# Editing a minibinder against a Bacillaceae acyl-CoA dehydrogenase family protein

Target sequence, possibly a single domain of the protein: DKKIENVVFNQIINDHLKPNIRQIDEKAYYPKEFLNAVGKAGFFSSNFLQMEDARCGELYIIEETAKFCMTSAFTLWCHLAALASFRLSNNPYINNHLLPFFESGDVLTGTGLS

Starting binder, 69 residues: DFFDEFASFFPRFFSRLSELDDDKKEAKKKALKKPLKNFLEILDEFDPDSPFSRKLKKQIRYALKILDR

Predicted structure:
């Protein structure tokens, strides 16, 4: 249900984004805690993207994040764009071995692979 | 369309960046450069050749060029 997921996402913003906005904006802190929580809650999964309008789901979490922190919304967008690239890839290694980690948020595009 | 979303998103971010003083502007540039470079490396490593990836890398490189100004 889209309304239940909106409540969950707003909770993640309150718990993991808002307390860190100053460090992100002033000290170039990568919003790892926030993005990890978003992924763990299922917002990077293809099931979330199968909502009534998958584009609305991605746009919703980007726009809600941008209300508080445009830098974090940009890094979120980057992660979603990487997922889209991987899902369109013909590479079975990516689809079978990497994609699940990007979908869970355990691996983030902004932190590199090392 | 991700390219439409990227195009919509990018000008709004750079508009906000231009409103900051020089000290905060440099911190925001730094906050974006590293994730973008890491993103480019991931695309080069795992999906270097698809038409979608090539278009995305072009936009990332353009963003990095702007951030280096």
């Amino acid at each position: 249900d889209k309304k239940i997921e909106n409540v969950v996402f707003n909770q993640i913003i309150n718990d993991h984004l808002k307390p860190n906005i100053r460090q992100i904006d002033e000290k170039a802190y990568y919003p790892k805690e926030f993005l990890n929580a978003v992924g763990k809650a299922g917002f990077f999964s293809s099931n979330f993207l199968q909502m009534e309008d998958a584009r609305c789901g991605e746009l919703y979490i980007i726009e809600e994040t941008a209300k508080f922190c445009m830098t974090s919304a940009f890094t979120l967008w980057c992660h979603l764009a990487a997922l889209a690239s991987f899902r369109l890839s013909n590479n079975p290694y990516i689809n079978n071995h990497l994609l699940p980690f990007f979908e869970s948020g355990d691996v983030l595009t902004g932190t590199g692979l090392s | 369309d991700f390219f439409d979303e990227f195009a919509s998103f990018f000008p709004r971010f750079f508009s906000r960046l231009s409103e900051l003083d020089d000290d905060k502007k440099e911190a925001k540039k730094k906050a974006l450069k590293k994730p973008l470079k890491n993103f480019l490396e991931i695309l080069d490593e795992f999906d270097p050749d698809s038409p979608f990836s090539r278009k995305l890398k072009k936009q990332i490189r353009y963003a990095l060029k702007i951030l280096d100004r």

The site is mostly helical and largely hydrophobic. The binder's first helix lies along target residues Leu59, Ile62, Met70, Phe74 and Trp77. Its second runs from target Asp25 past Phe74 and Cys78 to Ile94, Leu98 and Leu113, and its third covers Trp77, Ala81 and Leu88.

All structures and outcomes here are computed predictions, and real binding may differ. Each candidate carries one edit and is compared with the parent, the best design so far.

## Candidate 1: Phe2→Gln

The Phe2→Gln change seems to do nothing to predicted binding. In the parent, this ring at the start of the binder's first helix rests against target Glu58, Leu80, Ala81 and Ala84. Glutamine only grazes Ala84 and Leu88. Giving up that packing costs little, which suggests that the position is peripheral. Phe2 stays.

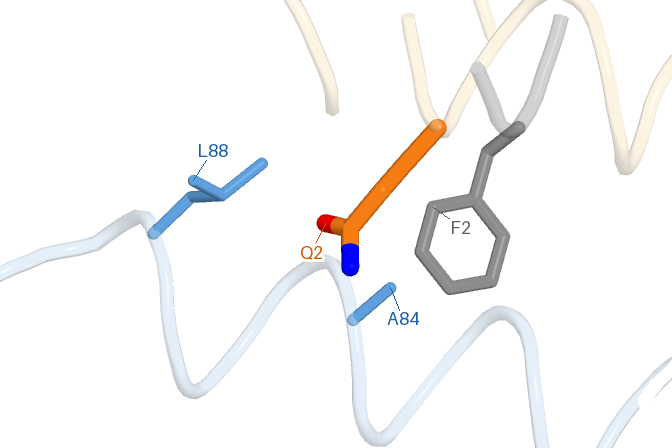
Phe2→Gln near target Ala84 and Leu88, with the old binder laid onto the new pose, the old side chain gray, the new one orange and target residues blue. Dashes in these pictures mark polar contacts in a single prediction; the text follows the consensus of the predictions, so the two can differ.

## Candidate 2: Leu36→Gln

Were the binder to take on Leu36→Gln, the expected result would be a loss of binding. Leu36, in the second helix, lies against target Phe74. With glutamine, no reliable pose emerges, so there are no new contacts to read. A polar amide is probably a poor substitute for leucine beside an aromatic ring. The parent is unchanged.

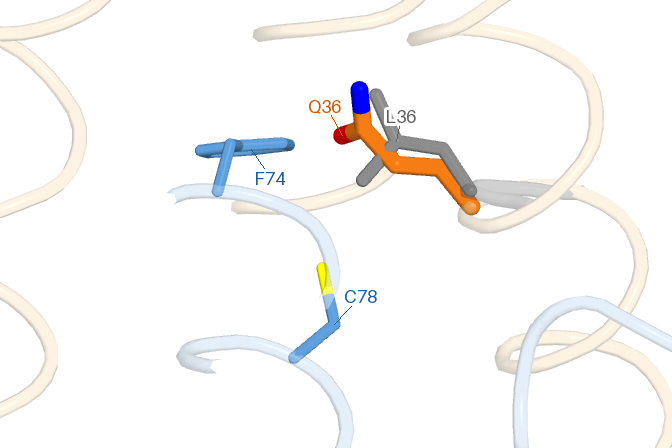
Leu36→Gln, with target Phe74 and Cys78.

## Candidate 3: Phe46→Asn

The Phe46→Asn variant is predicted to be less able to bind the target. Phe46 sits at the end of the second helix, among target Ile94, Leu98 and Leu113. The asparagine variant cannot be placed with confidence. A short polar side chain would presumably leave this hydrophobic cluster uncovered, and the edit is dropped.

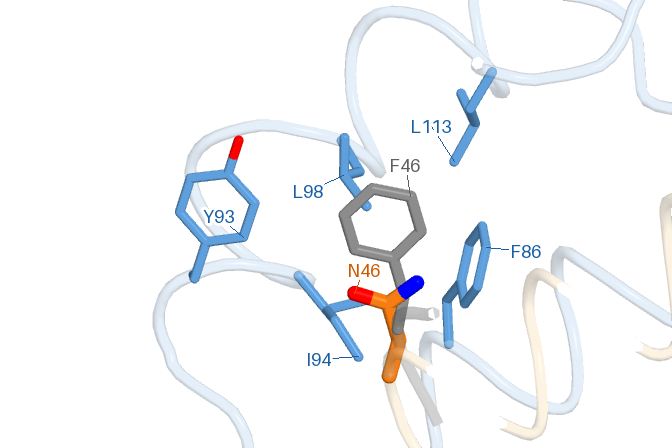
Phe46→Asn, with target Phe86, Tyr93, Ile94, Leu98 and Leu113.

## Candidate 4: Leu32→Tyr

I'd call Leu32→Tyr a big winner for predicted binding. From the second helix, leucine touches only target Phe74, whereas tyrosine spans Phe74 and Thr71. Its broad ring plausibly fits this surface more fully.

The first helix's contacts also shift. Binder Phe9 leaves target Ala73 and Phe74 and picks up Leu59 and Glu63, while binder Phe10 loses Phe74 and Phe13 gains Trp77. Some of the benefit may lie in this rearrangement. This candidate becomes the parent.

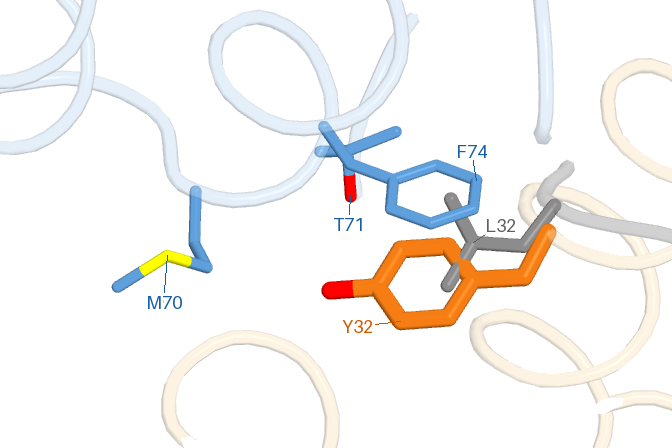
Leu32→Tyr, with target Met70, Thr71 and Phe74.

## Candidate 5: Phe39→Leu

The Phe39→Leu change seems to help predicted binding a great deal. Phe39, in the second helix, meets target Cys78, Ala81, Ala82 and Thr109, and leucine keeps all but Ala81. Binder Pro35 now reaches Cys78, Phe2 reaches Leu88, and Asn38 gains a hydrogen bond to the backbone of Thr109. Some packing on target Gly110 and Leu113 is lost.

A smaller side chain may let the helix settle better against the target. The new parent carries both Tyr32 and Leu39.

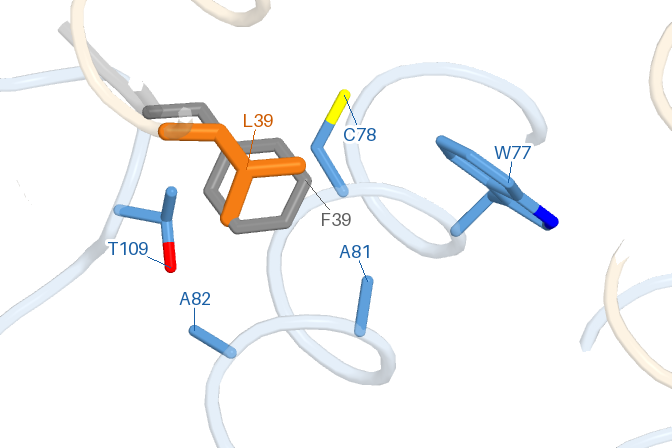
Phe39→Leu, with target Trp77, Cys78, Ala81, Ala82 and Thr109.

## Candidate 6: Phe9→Ile

With Phe9→Ile, the expected result is a large loss of binding. From the first helix, Phe9 spreads across target Leu59, Ile62, Glu63 and Trp77. Isoleucine retains only Ile62, and binder Phe6 loses its backbone hydrogen bond to Trp77. Isoleucine is hydrophobic too, so the likely shortcoming is reach and shape. Phe9 stays.

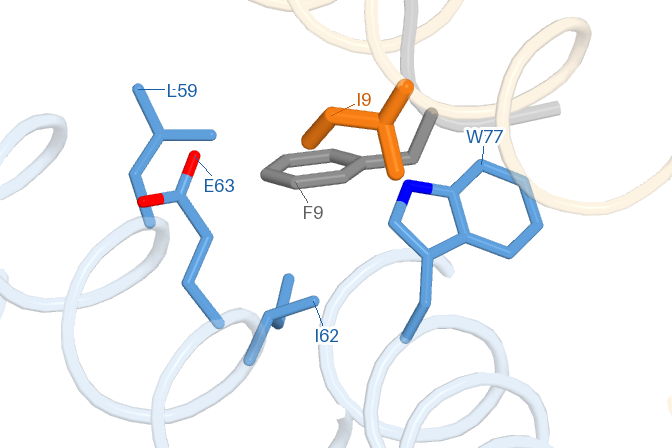
Phe9→Ile, with target Leu59, Ile62, Glu63 and Trp77.

## Candidate 7: Tyr32→Met

The Tyr32→Met variant is predicted to be much less able to bind. Methionine keeps target Phe74 but gives up Thr71, resembling the original leucine, and binder Phe9 loses touch with Trp77. A flexible hydrophobic chain apparently cannot stand in for the flat ring. The parent keeps Tyr32.

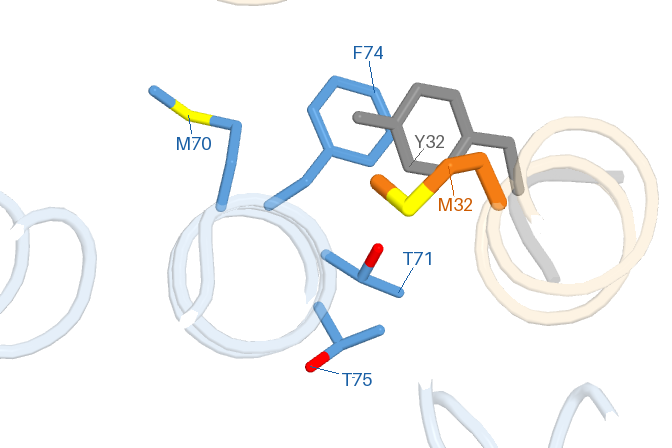
Tyr32→Met, with target Met70, Thr71, Phe74 and Thr75.

## Candidate 8: Phe9→Val

I'd call Phe9→Val a heavy loser for predicted binding. Valine merely brushes target Leu59 and Ile62, and misses Glu63 and Trp77 altogether. Like isoleucine, it is shorter than phenylalanine and branches at the β carbon, which is less favorable in a helix. Both results suggest that this position needs the reach of a ring. The edit is dropped.

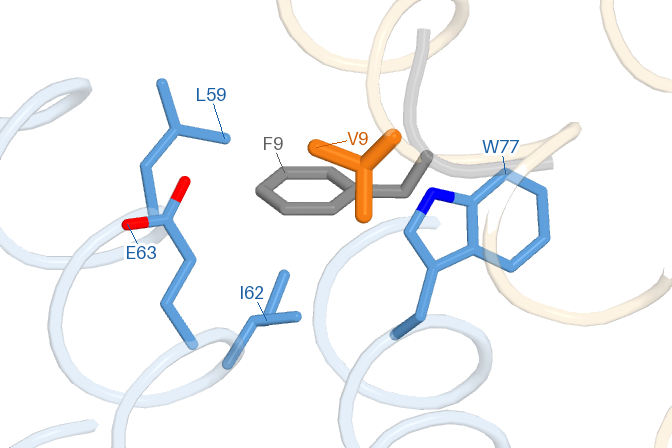
Phe9→Val, with target Leu59, Ile62, Glu63 and Trp77.

## Candidate 9: Lys28→Phe

The Lys28→Phe change seems to leave predicted binding about where it was. Lys28, early in the second helix, forms a salt bridge with target Asp25 and a hydrogen bond to Thr71. Phenylalanine makes no lasting target contact. Polar interactions at the edge of an interface compete with water, which may explain why these are dispensable. The parent retains Lys28.

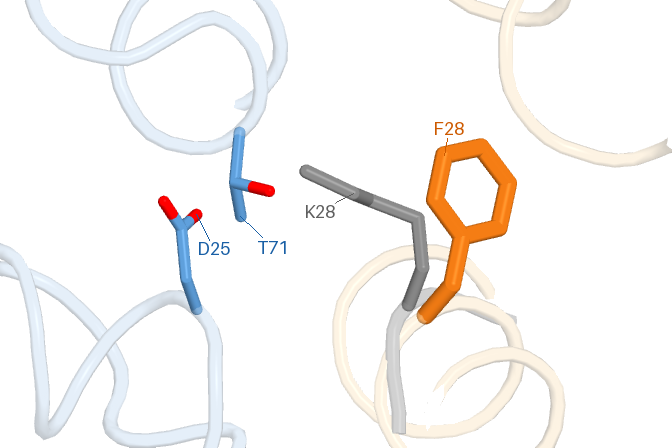
Lys28→Phe, with target Asp25 and Thr71.

## Candidate 10: Arg16→Lys

Were the binder to take on Arg16→Lys, we would expect essentially no change in binding. This first-helix arginine touched target Met70 in the starting design, but it has no persistent target contact in the current parent. Neither does lysine. The edit preserves the charge and has little to disturb, and it is not carried forward.

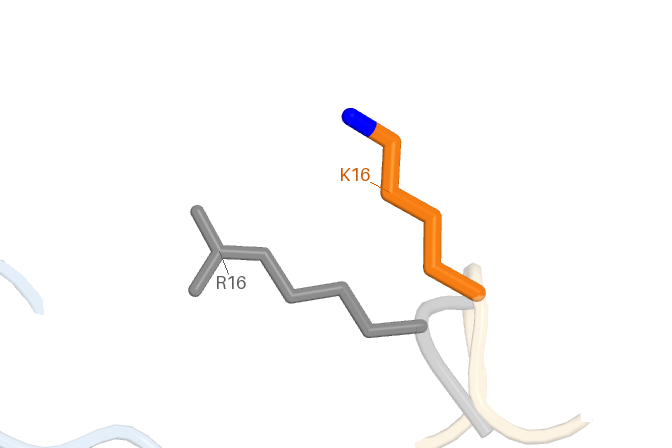
Arg16→Lys, with no target residue close enough to be drawn.

## Candidate 11: Ala27→Val

The Ala27→Val variant is predicted to be about as able to bind as the parent. Ala27, in the second helix, skims target Asp25, Glu26 and Ala28. Valine makes firmer contact with target Glu26, Lys27 and Ala28. This stretch is mostly charged, so added hydrophobic bulk probably earns little. Ala27 stays.

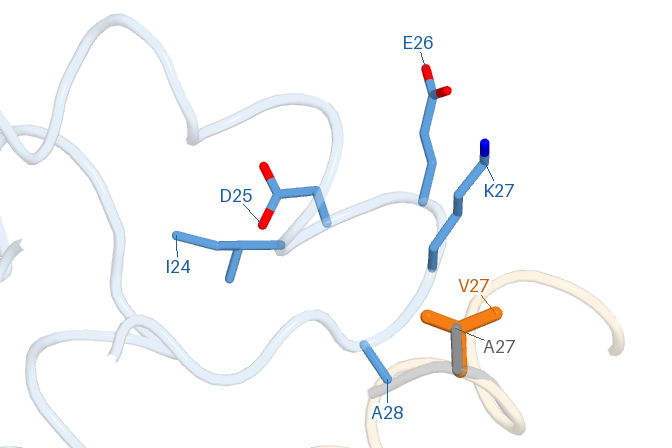
Ala27→Val, with target Ile24, Asp25, Glu26, Lys27 and Ala28.

## Candidate 12: Leu36→Tyr

I'd call Leu36→Tyr a loser for predicted binding. Tyrosine keeps leucine's contact with target Phe74 and adds Cys78, though binder Phe14 loses its own contact with Phe74. The contacts alone do not explain the decline. Together with the glutamine result, it suggests a space suited to a medium-sized, wholly nonpolar side chain. Leu36 stays.

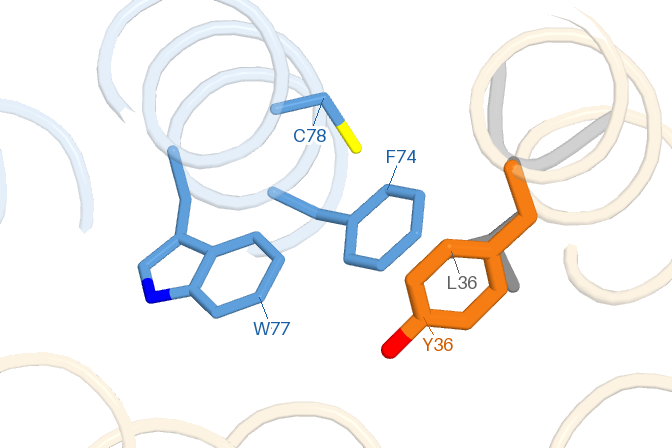
Leu36→Tyr, with target Phe74, Trp77 and Cys78.

## Candidate 13: Leu56→Tyr

The Leu56→Tyr change seems to hurt predicted binding badly. Leu56 extends from the third helix to target Trp77, and the tyrosine variant yields no trustworthy pose. The larger ring may crowd the interface or the binder's own core, but without a pose we cannot tell. The parent is unchanged.

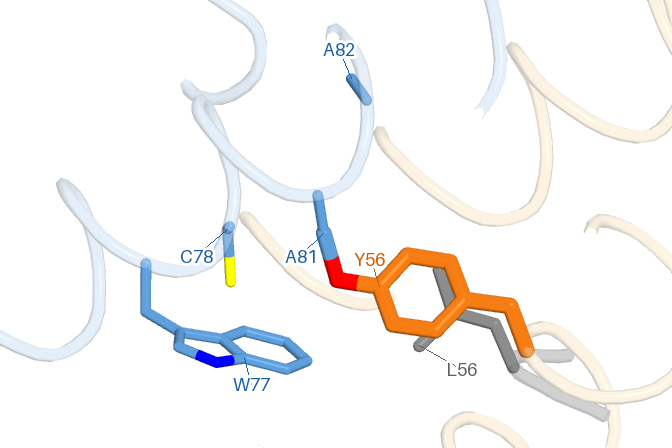
Leu56→Tyr, with target Trp77, Cys78, Ala81 and Ala82.

## Candidate 14: Tyr32→Arg

With Tyr32→Arg, the expected result is a severe loss of binding. Arginine keeps target Thr71 and Phe74, adds Met70, and forms a hydrogen bond to Thr71. Meanwhile, binder Lys28 loses its hydrogen bond to Thr71, and Phe6 loses its backbone bond to Trp77.

Reaching Thr71 is evidently not enough. Holding a charged, flexible chain against this largely nonpolar patch may cost more than the new contacts return. Tyr32 stays.

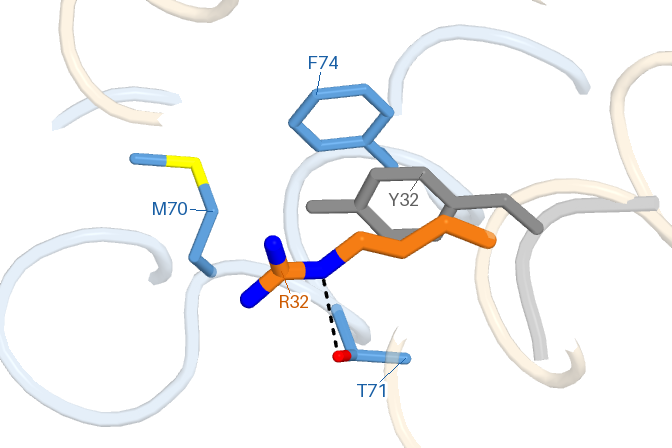
Tyr32→Arg, with target Met70, Thr71 and Phe74.

## Candidate 15: Tyr32→Asn

The Tyr32→Asn variant is predicted to be far less able to bind. Asparagine touches target Phe74 but not Thr71, and binder Phe6 loses both its packing against Leu80 and its backbone hydrogen bond to Trp77. Leucine, methionine, arginine and asparagine all fall well short of tyrosine, which points to its rigid aromatic shape, although the hydroxyl's role is untested. The edit is dropped.

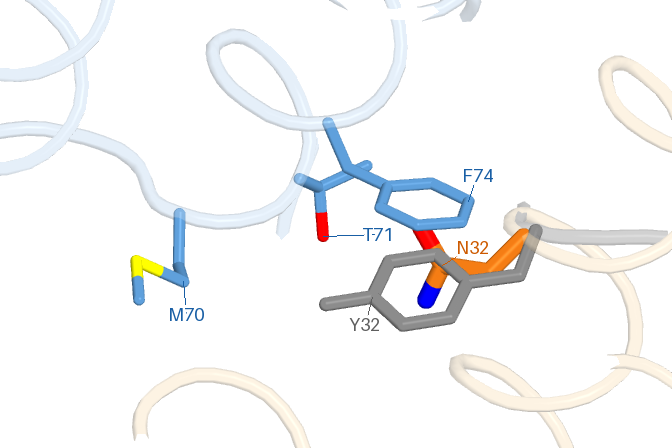
Tyr32→Asn, with target Met70, Thr71 and Phe74.

## Candidate 16: Lys28→Glu

I'd call Lys28→Glu a loser for predicted binding. The salt bridge to target Asp25 and the hydrogen bond to Thr71 disappear, and a negative charge now sits close to Asp25. Phenylalanine gave up the same bonds without an evident penalty, so repulsion is the likelier cause. Lys28 stays.

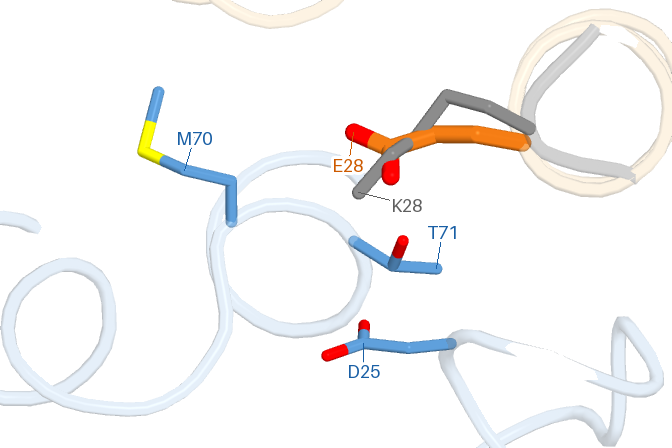
Lys28→Glu, with target Asp25, Met70 and Thr71.

## The final design

The best design is candidate 5, which carries Leu32→Tyr and Phe39→Leu. It is predicted to bind far better than the starting binder, and its interface is modelled with confidence.

Final sequence: DFFDEFASFFPRFFSRLSELDDDKKEAKKKAYKKPLKNLLEILDEFDPDSPFSRKLKKQIRYALKILDR

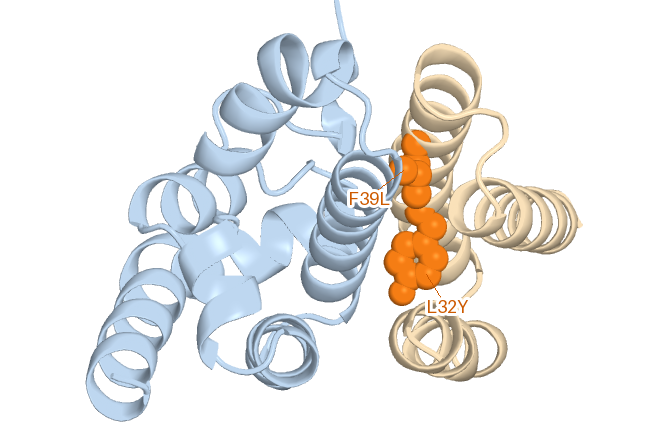
The whole final complex, with the target pale blue, the binder pale orange and the side chains that differ from the start as orange spheres.

## What this target wants from a binder

The predictions favor hydrophobic side chains sized to each position. Large aromatics do best at binder position 9, over target Leu59, Ile62 and Trp77, at position 32, across Thr71 and Phe74, and at position 46, among Ile94, Leu98 and Leu113. Leucine beats the aromatic alternative at position 36 beside target Phe74, at 39 over Cys78, Ala82 and Thr109, and at 56 against Trp77.

Binder Phe6, Phe13, Ile42 and Phe52 add hydrophobic coverage, and Asn38 hydrogen-bonds to the backbone of target Thr109 and Gly110, though no edit tests these residues. Binder positions 2, 16 and 27 tolerate the substitutions tried, and position 28 accepts lysine or phenylalanine.

The predictions argue against short, branched side chains at binder position 9, polar replacements at 36 and 46, the non-aromatic residues tried at 32, aromatic bulk at 36, 39 and 56, and a negative charge at 28, next to target Asp25.